User: How does an antibody grip a patch made mostly of greasy side chains and loop backbone, with an acidic group at its edge? The target is a putative oxidoreductase from Pseudomonadota.

Target sequence: MQETKTGGAVVNISSTSAVSGDGPAHYCASKAALMGLTRGMAKELAPQGIRVNTLVPGPTNTPMMQGIPQEWADAIIKGVPMGRMAEPDDIAKVAVFLASDDSGFVTGQNVAVNGGSAFL

Starting antibody Fv: VH: QVQLQQSDAELVKPGASVKISCKASGYTSTKSKVHWAKQKPEQGLEWIGYIDPSDGSTKYNEKFKGKATLTADKSSSTAYMQLNSLTSEDSAVYFCKRGYLDHWGQGTTLTVSS VL: DIQMTQSPASLSVSVGETVTITCRASENVNNVLAWYQQKQGKSPQLLVYAAIFLVDGVPSRFSGSGSGTQYSLKINSLQSEDFGSYYCQHLKKVPYTFGGGTRLEIK

This is the structural model for those sequences.
């Protein structure tokens, strides 16, 4: 799990979302724990003006995903309504948004960035 | 809908050779590799090798080099596995699988007995 | 060759229980890993590909997880049709070895 702090915002990033644990929360204990931590920290820190959110990327074109058979990659893409894997930049833009004042009223949320491949 | 149909069960004597076929119907891609696996009764699966029907290239599990020979006929969408110098250790069910996501063939039971 | 160590070799469990099957690879397989179900007398059927992705039509009670050398298949709320054998297989490099299998039986 990756965490960034930018004044009044904490953005947790699920380190396993591109290759594991994108199913129901009970299938991935670390993902479930992160979701619970996000809610708890957000509630605790909100009086201090600190926001806490978790970014949940979908299938992303990473070096790990580049090593799988093309038929598997095609099947993953077929499961993405937007018709492609995310690029790392697609994920980074949302991380920046959640860290910035532009998301000043967003806290305690698990924000999926996955092209419609799953709904939280 | 793609289906893989394997040839019928074989009962053969030691020392013989057998050629098992795996025919795809409803499938027109020549880029999918055809994989083969062996399963002895009450035992796990062993990967034998693959053939790429587009160019005839093969890769083998070293354990099966010299035992198995993989070929393909693009015009009939059929892959073949020939097993040579059969012994009782070759008695097993043999499966084919096209590509990495498609269903397996139904299996071909080979029995080698005196 | 990459060795796949699968455990347990067998389990006796009741309908409704949760089961976890594991595979350990002798070296990193980078999630290039599949899980199969094989019912008695039938060919294997793919359940999970790329370690975590379910094949269309596979019930959501199945899930795959793991990375590197350690992988798991979990079955929540086991149903009667889930009994059979389960295998992992890596497809990282030739030979594409299978785990030794897990036989899942009714208790």
């Amino acid at each position: 799990m990756q965490e960034t702090k930018t004044g009044g915002a904490v953005v947790n990033i699920s380190s396993t979302s591109a290759v594991s644990g994108d199913g129901p929360a009970h299938y991935c204990a670390s993902k479930a724990a992160l979701m619970g931590l996000t809610r708890g920290m957000a509630k605790e820190l909100a009086p201090q003006g600190i926001r806490v959110n978790t970014l949940v990327p979908g299938p992303t074109n990473t070096p790990m995903m580049q090593g799988i058979p093309q038929e598997w990659a095609d099947a993953i893409i077929k499961g993405v309504p937007m018709g492609r894997m995310a690029e790392p930049d697609d994920i980074a833009k949302v991380a920046v948004f959640l860290a910035s004042d532009d998301s000043g009223f967003v806290t305690g949320q698990n924000v999926a960035v996955n092209g419609g491949s799953a709904f939280l | 809908q793609v289906q893989l149909q394997q040839s019928d069960a074989e009962l053969v004597k030691p020392g013989a050779s057998v050629k098992i076929s795996c025919k795809a119907s409803g499938y027109t891609s020549t880029k999918s590799k055809v994989h083969w696996a062996k399963q002895k009764p009450e035992q796990g699966l062993e990967w034998i090798g693959y053939i790429d029907p587009s160019d005839g290239s093969t890769k083998y599990n070293e354990k099966f080099k010299g035992k198995a020979t993989l070929t393909a006929d693009k015009s009939s969408s059929t892959a073949y596995m020939q097993l040579n110098s059969l012994t009782s250790e070759d008695s097993a069910v043999y499966f084919c699988k096209r590509g990495y996501l498609d269903h397996w063939g139904q299996g071909t039971t080979l029995t080698v007995s005196s | 060759d990459i060795q796949m160590t699968q455990s347990p070799a067998s389990l006796s469990v009741s309908v409704g229980e949760t089961v976890t099957i594991t595979c350990r690879a002798s070296e990193n397989v980078n999630n290039v890993l599949a899980w199969y179900q094989q019912k008695q007398g039938k060919s294997p059927q793919l359940l999970v590909y790329a370690a975590i992705f379910l094949v269309d039509g596979v019930p959501s009670r199945f899930s795959g997880s793991g990375s590197g050398t350690q992988y798991s298949l979990k079955i929540n709320s086991l149903q009667s049709e889930d009994f059979g054998s389960y295998y992992c297989q890596h497809l990282k490099k030739v030979p594409y070895t299978f785990g030794g299998g897990t036989r899942l039986e009714i208790k």

Reply: It has to cover nonpolar surface while leaving polar groups with partners. Here the starting Fv sits over the target's helical E71, W72, A75 and I76, and nearby M64, M65, I68 and P69. Numbering runs sequentially along each chain. All structures and binding outcomes here are computed, and none has been measured. Each candidate is built on and compared with the incumbent, the best design so far.

User: The first candidate has light-chain L33F and F53Y. L33 grazes target W72, while F53 in CDR-L2 rests on P59, M65 and I76. Is it worth pursuing for binding?

Reply: Yes, it is predicted to bind better and becomes the incumbent. F33 still grazes W72, and Y53 keeps the same three partners. Tyrosine preserves the ring that suits this nonpolar patch, but the unchanged contacts don't explain the gain.

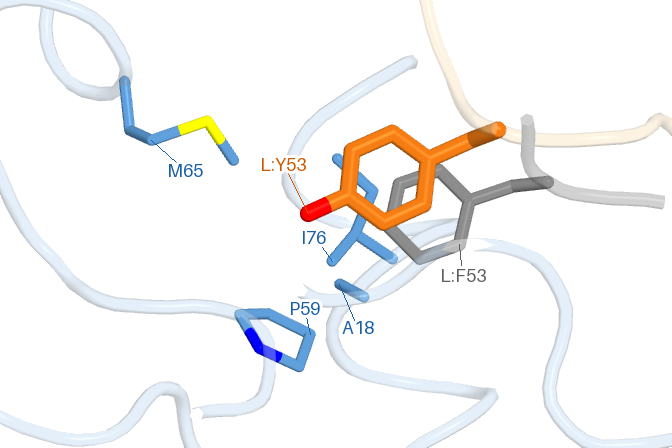
Light-chain F53Y beside target P59, M65 and I76, with the old side chain gray, the new one orange and target residues blue. In every panel, a dashed line is a polar contact in that particular model; the text goes by what most predictions agree on, which may be fewer bonds.

User: Heavy-chain Y100 in CDR-H3 lies against target P69, E71 and W72, hydrogen-bonding to the latter two through backbone. Light-chain L54 has no steady contact. Do Y100I and L54Q weaken the interaction?

Reply: Yes, the predicted interaction is far weaker, and no reliable pose emerges. Isoleucine may be a poor substitute for a broad ring, though L54Q could contribute.

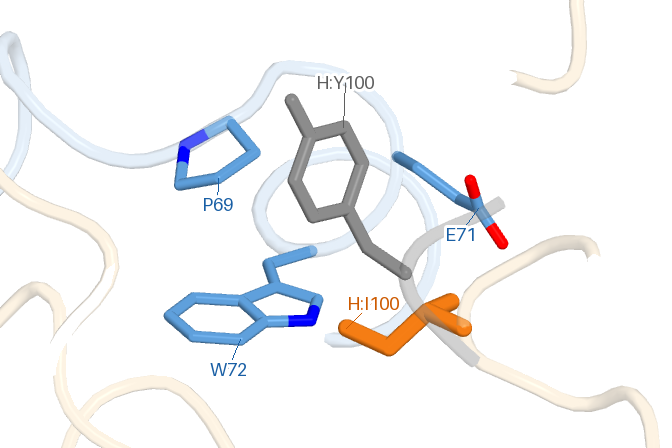
Heavy-chain Y100I, laid onto the earlier design's pose, with target P69, E71 and W72.

User: Heavy-chain S32 in CDR-H1 brushes target E71, and light-chain L91 in CDR-L3 sits on W72. Are S32Y and L91V likely to reinforce the interaction?

Reply: Yes, it is predicted to be reinforced, and both carry forward. Y32 rests on E71, and V91 touches P69 as well as W72. Light-chain V32 loses P69 and A50 loses I68, but heavy-chain D102 is no longer close to E71. Less repulsion between those acids may help, as may valine's compact fit.

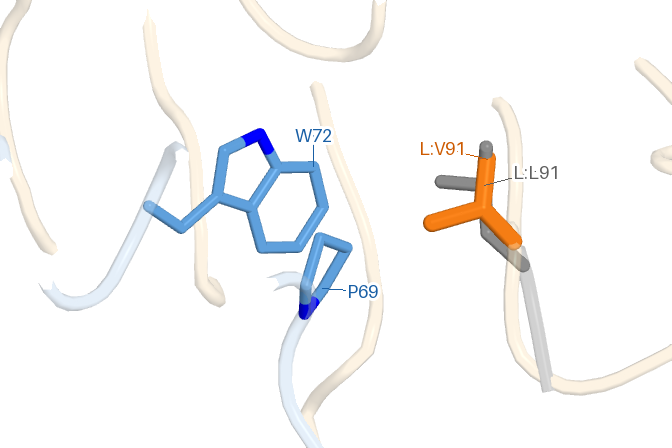
Light-chain L91V with target P69 and W72.

User: Heavy-chain L101 now touches target E71 and W72, with a backbone hydrogen bond to E71. Light-chain N30 skims M64. With L101Y and N30G, is binding tightened or loosened?

Reply: Tightened, by the look of the prediction, so this is the new incumbent. Y101 keeps the bond and lies on E71 and A75, while G30 still skims M64. The pose shifts: light-chain N31 gains M65 and a backbone-to-backbone hydrogen bond with M64, V32 gains G67, and A50 eases off W72. The ring may cover the helix better, or glycine may let CDR-L1 settle.

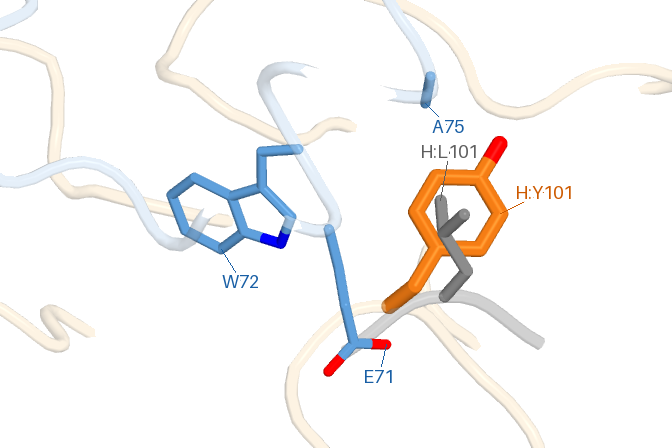
Heavy-chain L101Y with target E71, W72 and A75.

User: Suppose heavy-chain Y100A and light-chain F33L are introduced, removing the ring on target P69, E71 and W72 and restoring the leucine that grazes W72. What happens?

Reply: Predicted binding weakens, and the incumbent stays. A100 keeps its backbone bonds but no longer packs against E71, and L33 still grazes W72. The pose moves, bringing light-chain V32 and A50 onto W72 but costing heavy-chain Y101 its E71 bond and light-chain N31 its M64 bond and M65 contact. Either lost ring may have been steadying the arrangement.

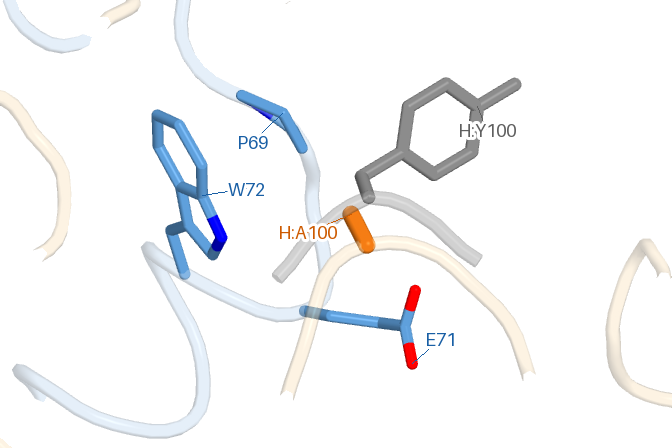
Heavy-chain Y100A with target P69, E71 and W72.

User: Heavy-chain G99 just reaches target E71. Light-chain N31 touches M64 and M65, bonding to M64's backbone. Is a candidate with G99K and N31H worth pursuing?

Reply: No, it is predicted to bind far worse. H31 keeps those contacts, and light-chain S67 picks up M64. But K99 merely brushes P69, and heavy-chain Y100 and Y101 both lose their backbone bonds to E71. That suggests lysine disturbs CDR-H3.

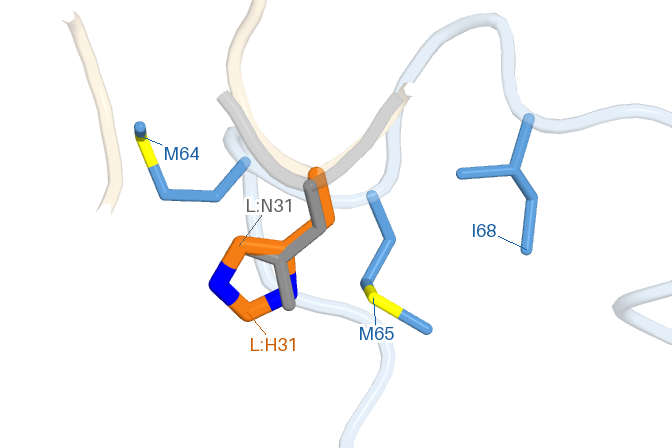
Light-chain N31H with target M64, M65 and I68.

User: Heavy-chain Y32 rests on target E71, while Y101 bonds to E71 and covers it and A75. Do Y32H and Y101V weaken the interaction?

Reply: Yes, the modelled interaction weakens. H32 stays on E71 and adds a hydrogen bond, but V101 keeps only its E71 packing. Short, branched valine probably cannot reach A75 and may alter the backbone enough to break the bond.

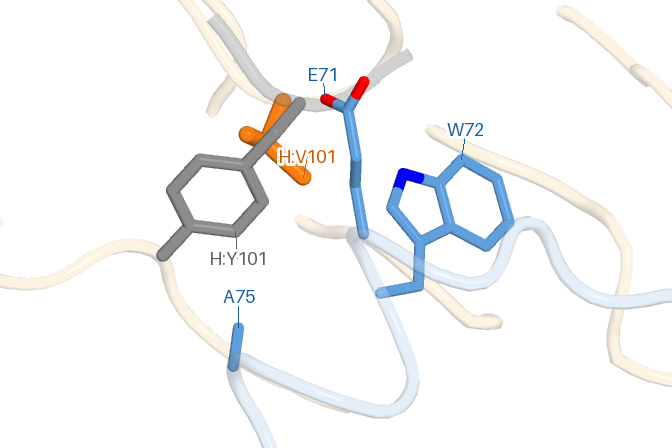
Heavy-chain Y101V with target E71, W72 and A75.

User: What about heavy-chain Y32G, removing a ring from target E71, with light-chain N31R, at the contact with M64 and M65? Is the interaction likely to be reinforced?

Reply: No, it is predicted to stay about as it is, so the incumbent holds. G32 has no steady contact, while R31 keeps the packing and backbone bond, which needs no particular side chain. Unless the effects cancel, both positions are tolerant.

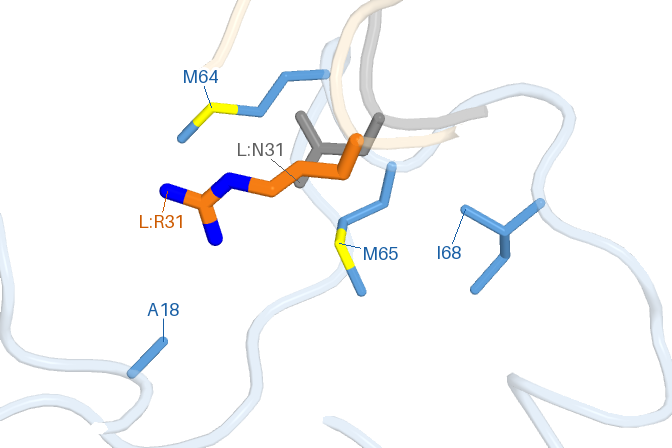
Light-chain N31R with target A18, M64, M65 and I68.

User: Heavy-chain G99 lightly touches target E71, and light-chain N28 lightly touches M64. With G99K and N28E, is binding tightened or loosened?

Reply: Greatly loosened, in the prediction. E28 has no steady contact. K99 lies against E71 without a salt bridge, the pose shifts, heavy-chain Y100 and Y101 lose their E71 bonds, and Y101 also stops packing there. Both G99K candidates lose those bonds, suggesting the loop needs glycine's small size or flexibility.

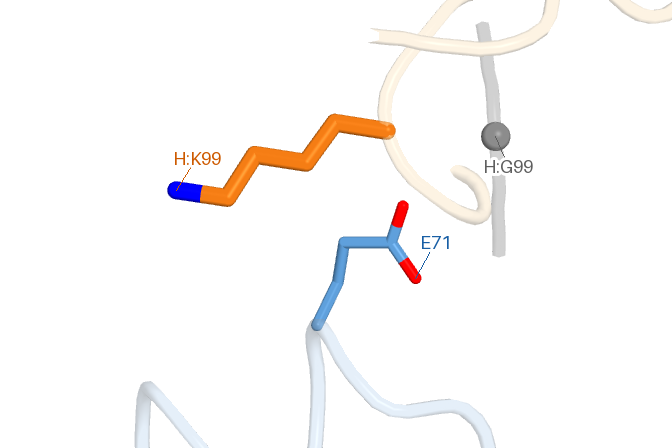
Heavy-chain G99K with target E71.

User: Light-chain V32 sits on target G67 and I68, and F33 grazes W72. Suppose they become V32P and F33G?

Reply: Binding is expected to weaken. P32 and G33 keep those contacts, and light-chain A50 gains I68 as the pose shifts, so the contacts don't explain it. Proline's rigidity or the loss of bulk at 33 may reshape CDR-L1.

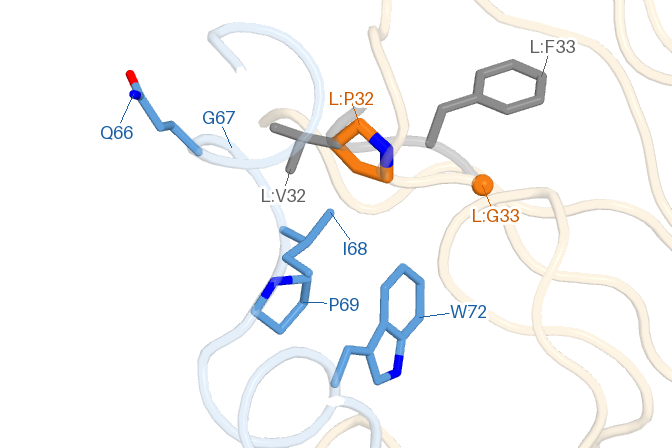
Light-chain V32P and F33G with target Q66, G67, I68, P69 and W72.

User: Is heavy-chain Y32N with light-chain L54R worth pursuing? Y32 rests on target E71, and L54 has no steady partner.

Reply: Not for binding, which is predicted to be about unchanged. N32 lets go of E71, while R54 reaches target D22 and forms a salt bridge. That may offset a small loss, or add little because water competes for exposed charges. The incumbent remains.

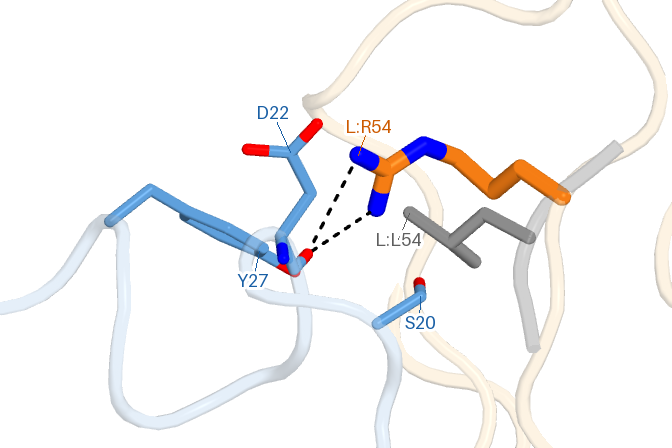
Light-chain L54R with target S20, D22 and Y27.

User: Heavy-chain Y101 holds target E71 and A75, and light-chain I52 skims V19 and S20. Do Y101V and I52L weaken the interaction?

Reply: Yes, it is predicted to weaken. L52 skims only V19, and V101 again loses A75 and the E71 bond. The same losses with a different partner replacement point toward valine as the cause.

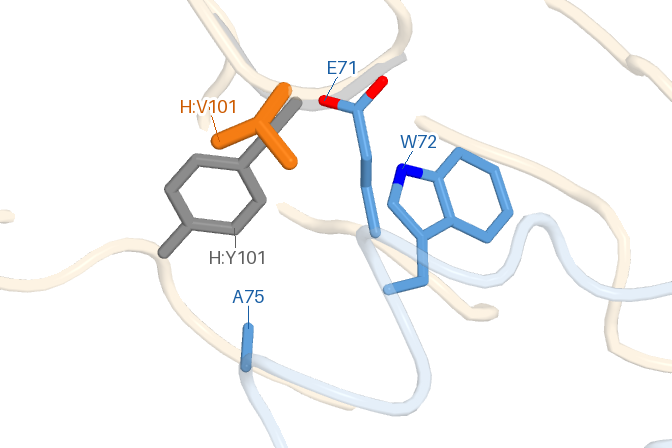
Heavy-chain Y101V with target E71, W72 and A75.

User: Are heavy-chain Y101K and light-chain Y53G likely to reinforce the interaction? One ring covers target E71 and A75, the other P59 and I76.

Reply: No, the prediction has it severely undermined, with no dependable pose. Removing both rings probably sacrifices too much packing, though their separate shares are unknown.

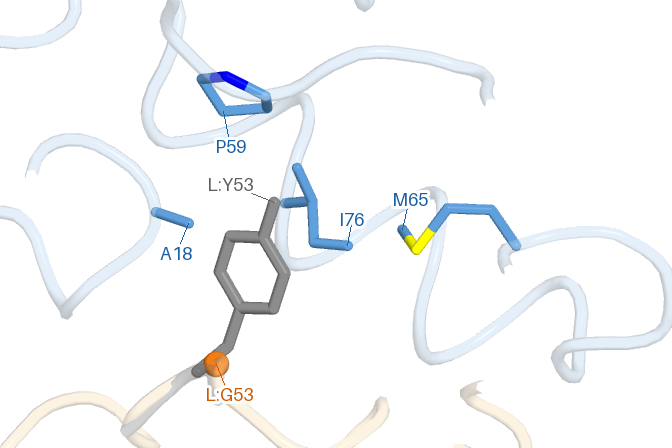
Light-chain Y53G, laid onto the earlier design's pose, with target A18, P59, M65 and I76.

User: Light-chain V32 touches target G67 and I68, while A50 brushes W72 and I76. With V32W and A50L, is binding tightened or loosened?

Reply: Loosened by a wide margin, as computed, and the complex has no trustworthy pose. Both replacements add bulk close to the target, so crowding is a plausible cause.

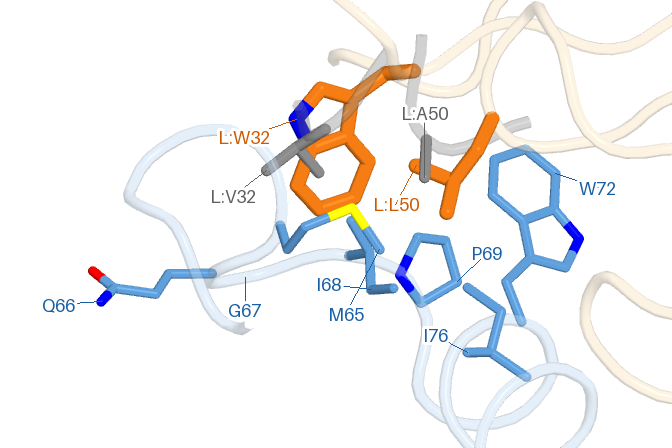
Light-chain V32W and A50L with target M65, Q66, G67, I68, P69, W72 and I76.

User: Which design is best overall?

Reply: The one carrying heavy-chain S32Y and L101Y with light-chain N30G, L33F, F53Y and L91V. It is predicted to bind far better than the start, with moderate confidence in its interface.

Final sequence: VH: QVQLQQSDAELVKPGASVKISCKASGYTSTKYKVHWAKQKPEQGLEWIGYIDPSDGSTKYNEKFKGKATLTADKSSSTAYMQLNSLTSEDSAVYFCKRGYYDHWGQGTTLTVSS VL: DIQMTQSPASLSVSVGETVTITCRASENVGNVFAWYQQKQGKSPQLLVYAAIYLVDGVPSRFSGSGSGTQYSLKINSLQSEDFGSYYCQHVKKVPYTFGGGTRLEIK

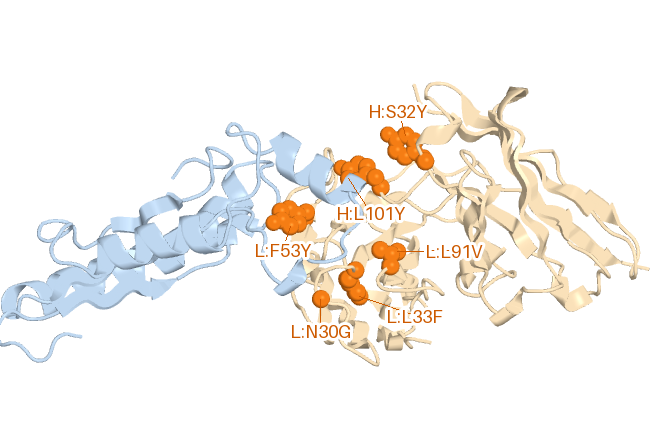
The final complex, target pale blue and binder pale orange, with side chains that differ from the start as orange spheres.

User: What does this target want from a binder?

Reply: The predictions favor nonpolar coverage around target W72 and backbone hydrogen bonds to E71, W72 and M64. In the heavy chain, that means tyrosines at 100 and 101, with glycine at 99. In the light chain, it means rings at 49 and 53 against target I76, compact A34 and V91 against W72, V32 on G67 and I68, and the backbone of 31 on M64. Heavy-chain 32 and light-chain 31 appear flexible about side chains.

Since replacements come in pairs, individual blame is uncertain. Still, the predictions argue against lysine at heavy-chain 99, valine at 101, stripping rings from heavy-chain 100 and 101 or light-chain 33 and 53, proline at light-chain 32, and enlarging light-chain 32 and 50 together. No candidate that adds a charge improves predicted binding.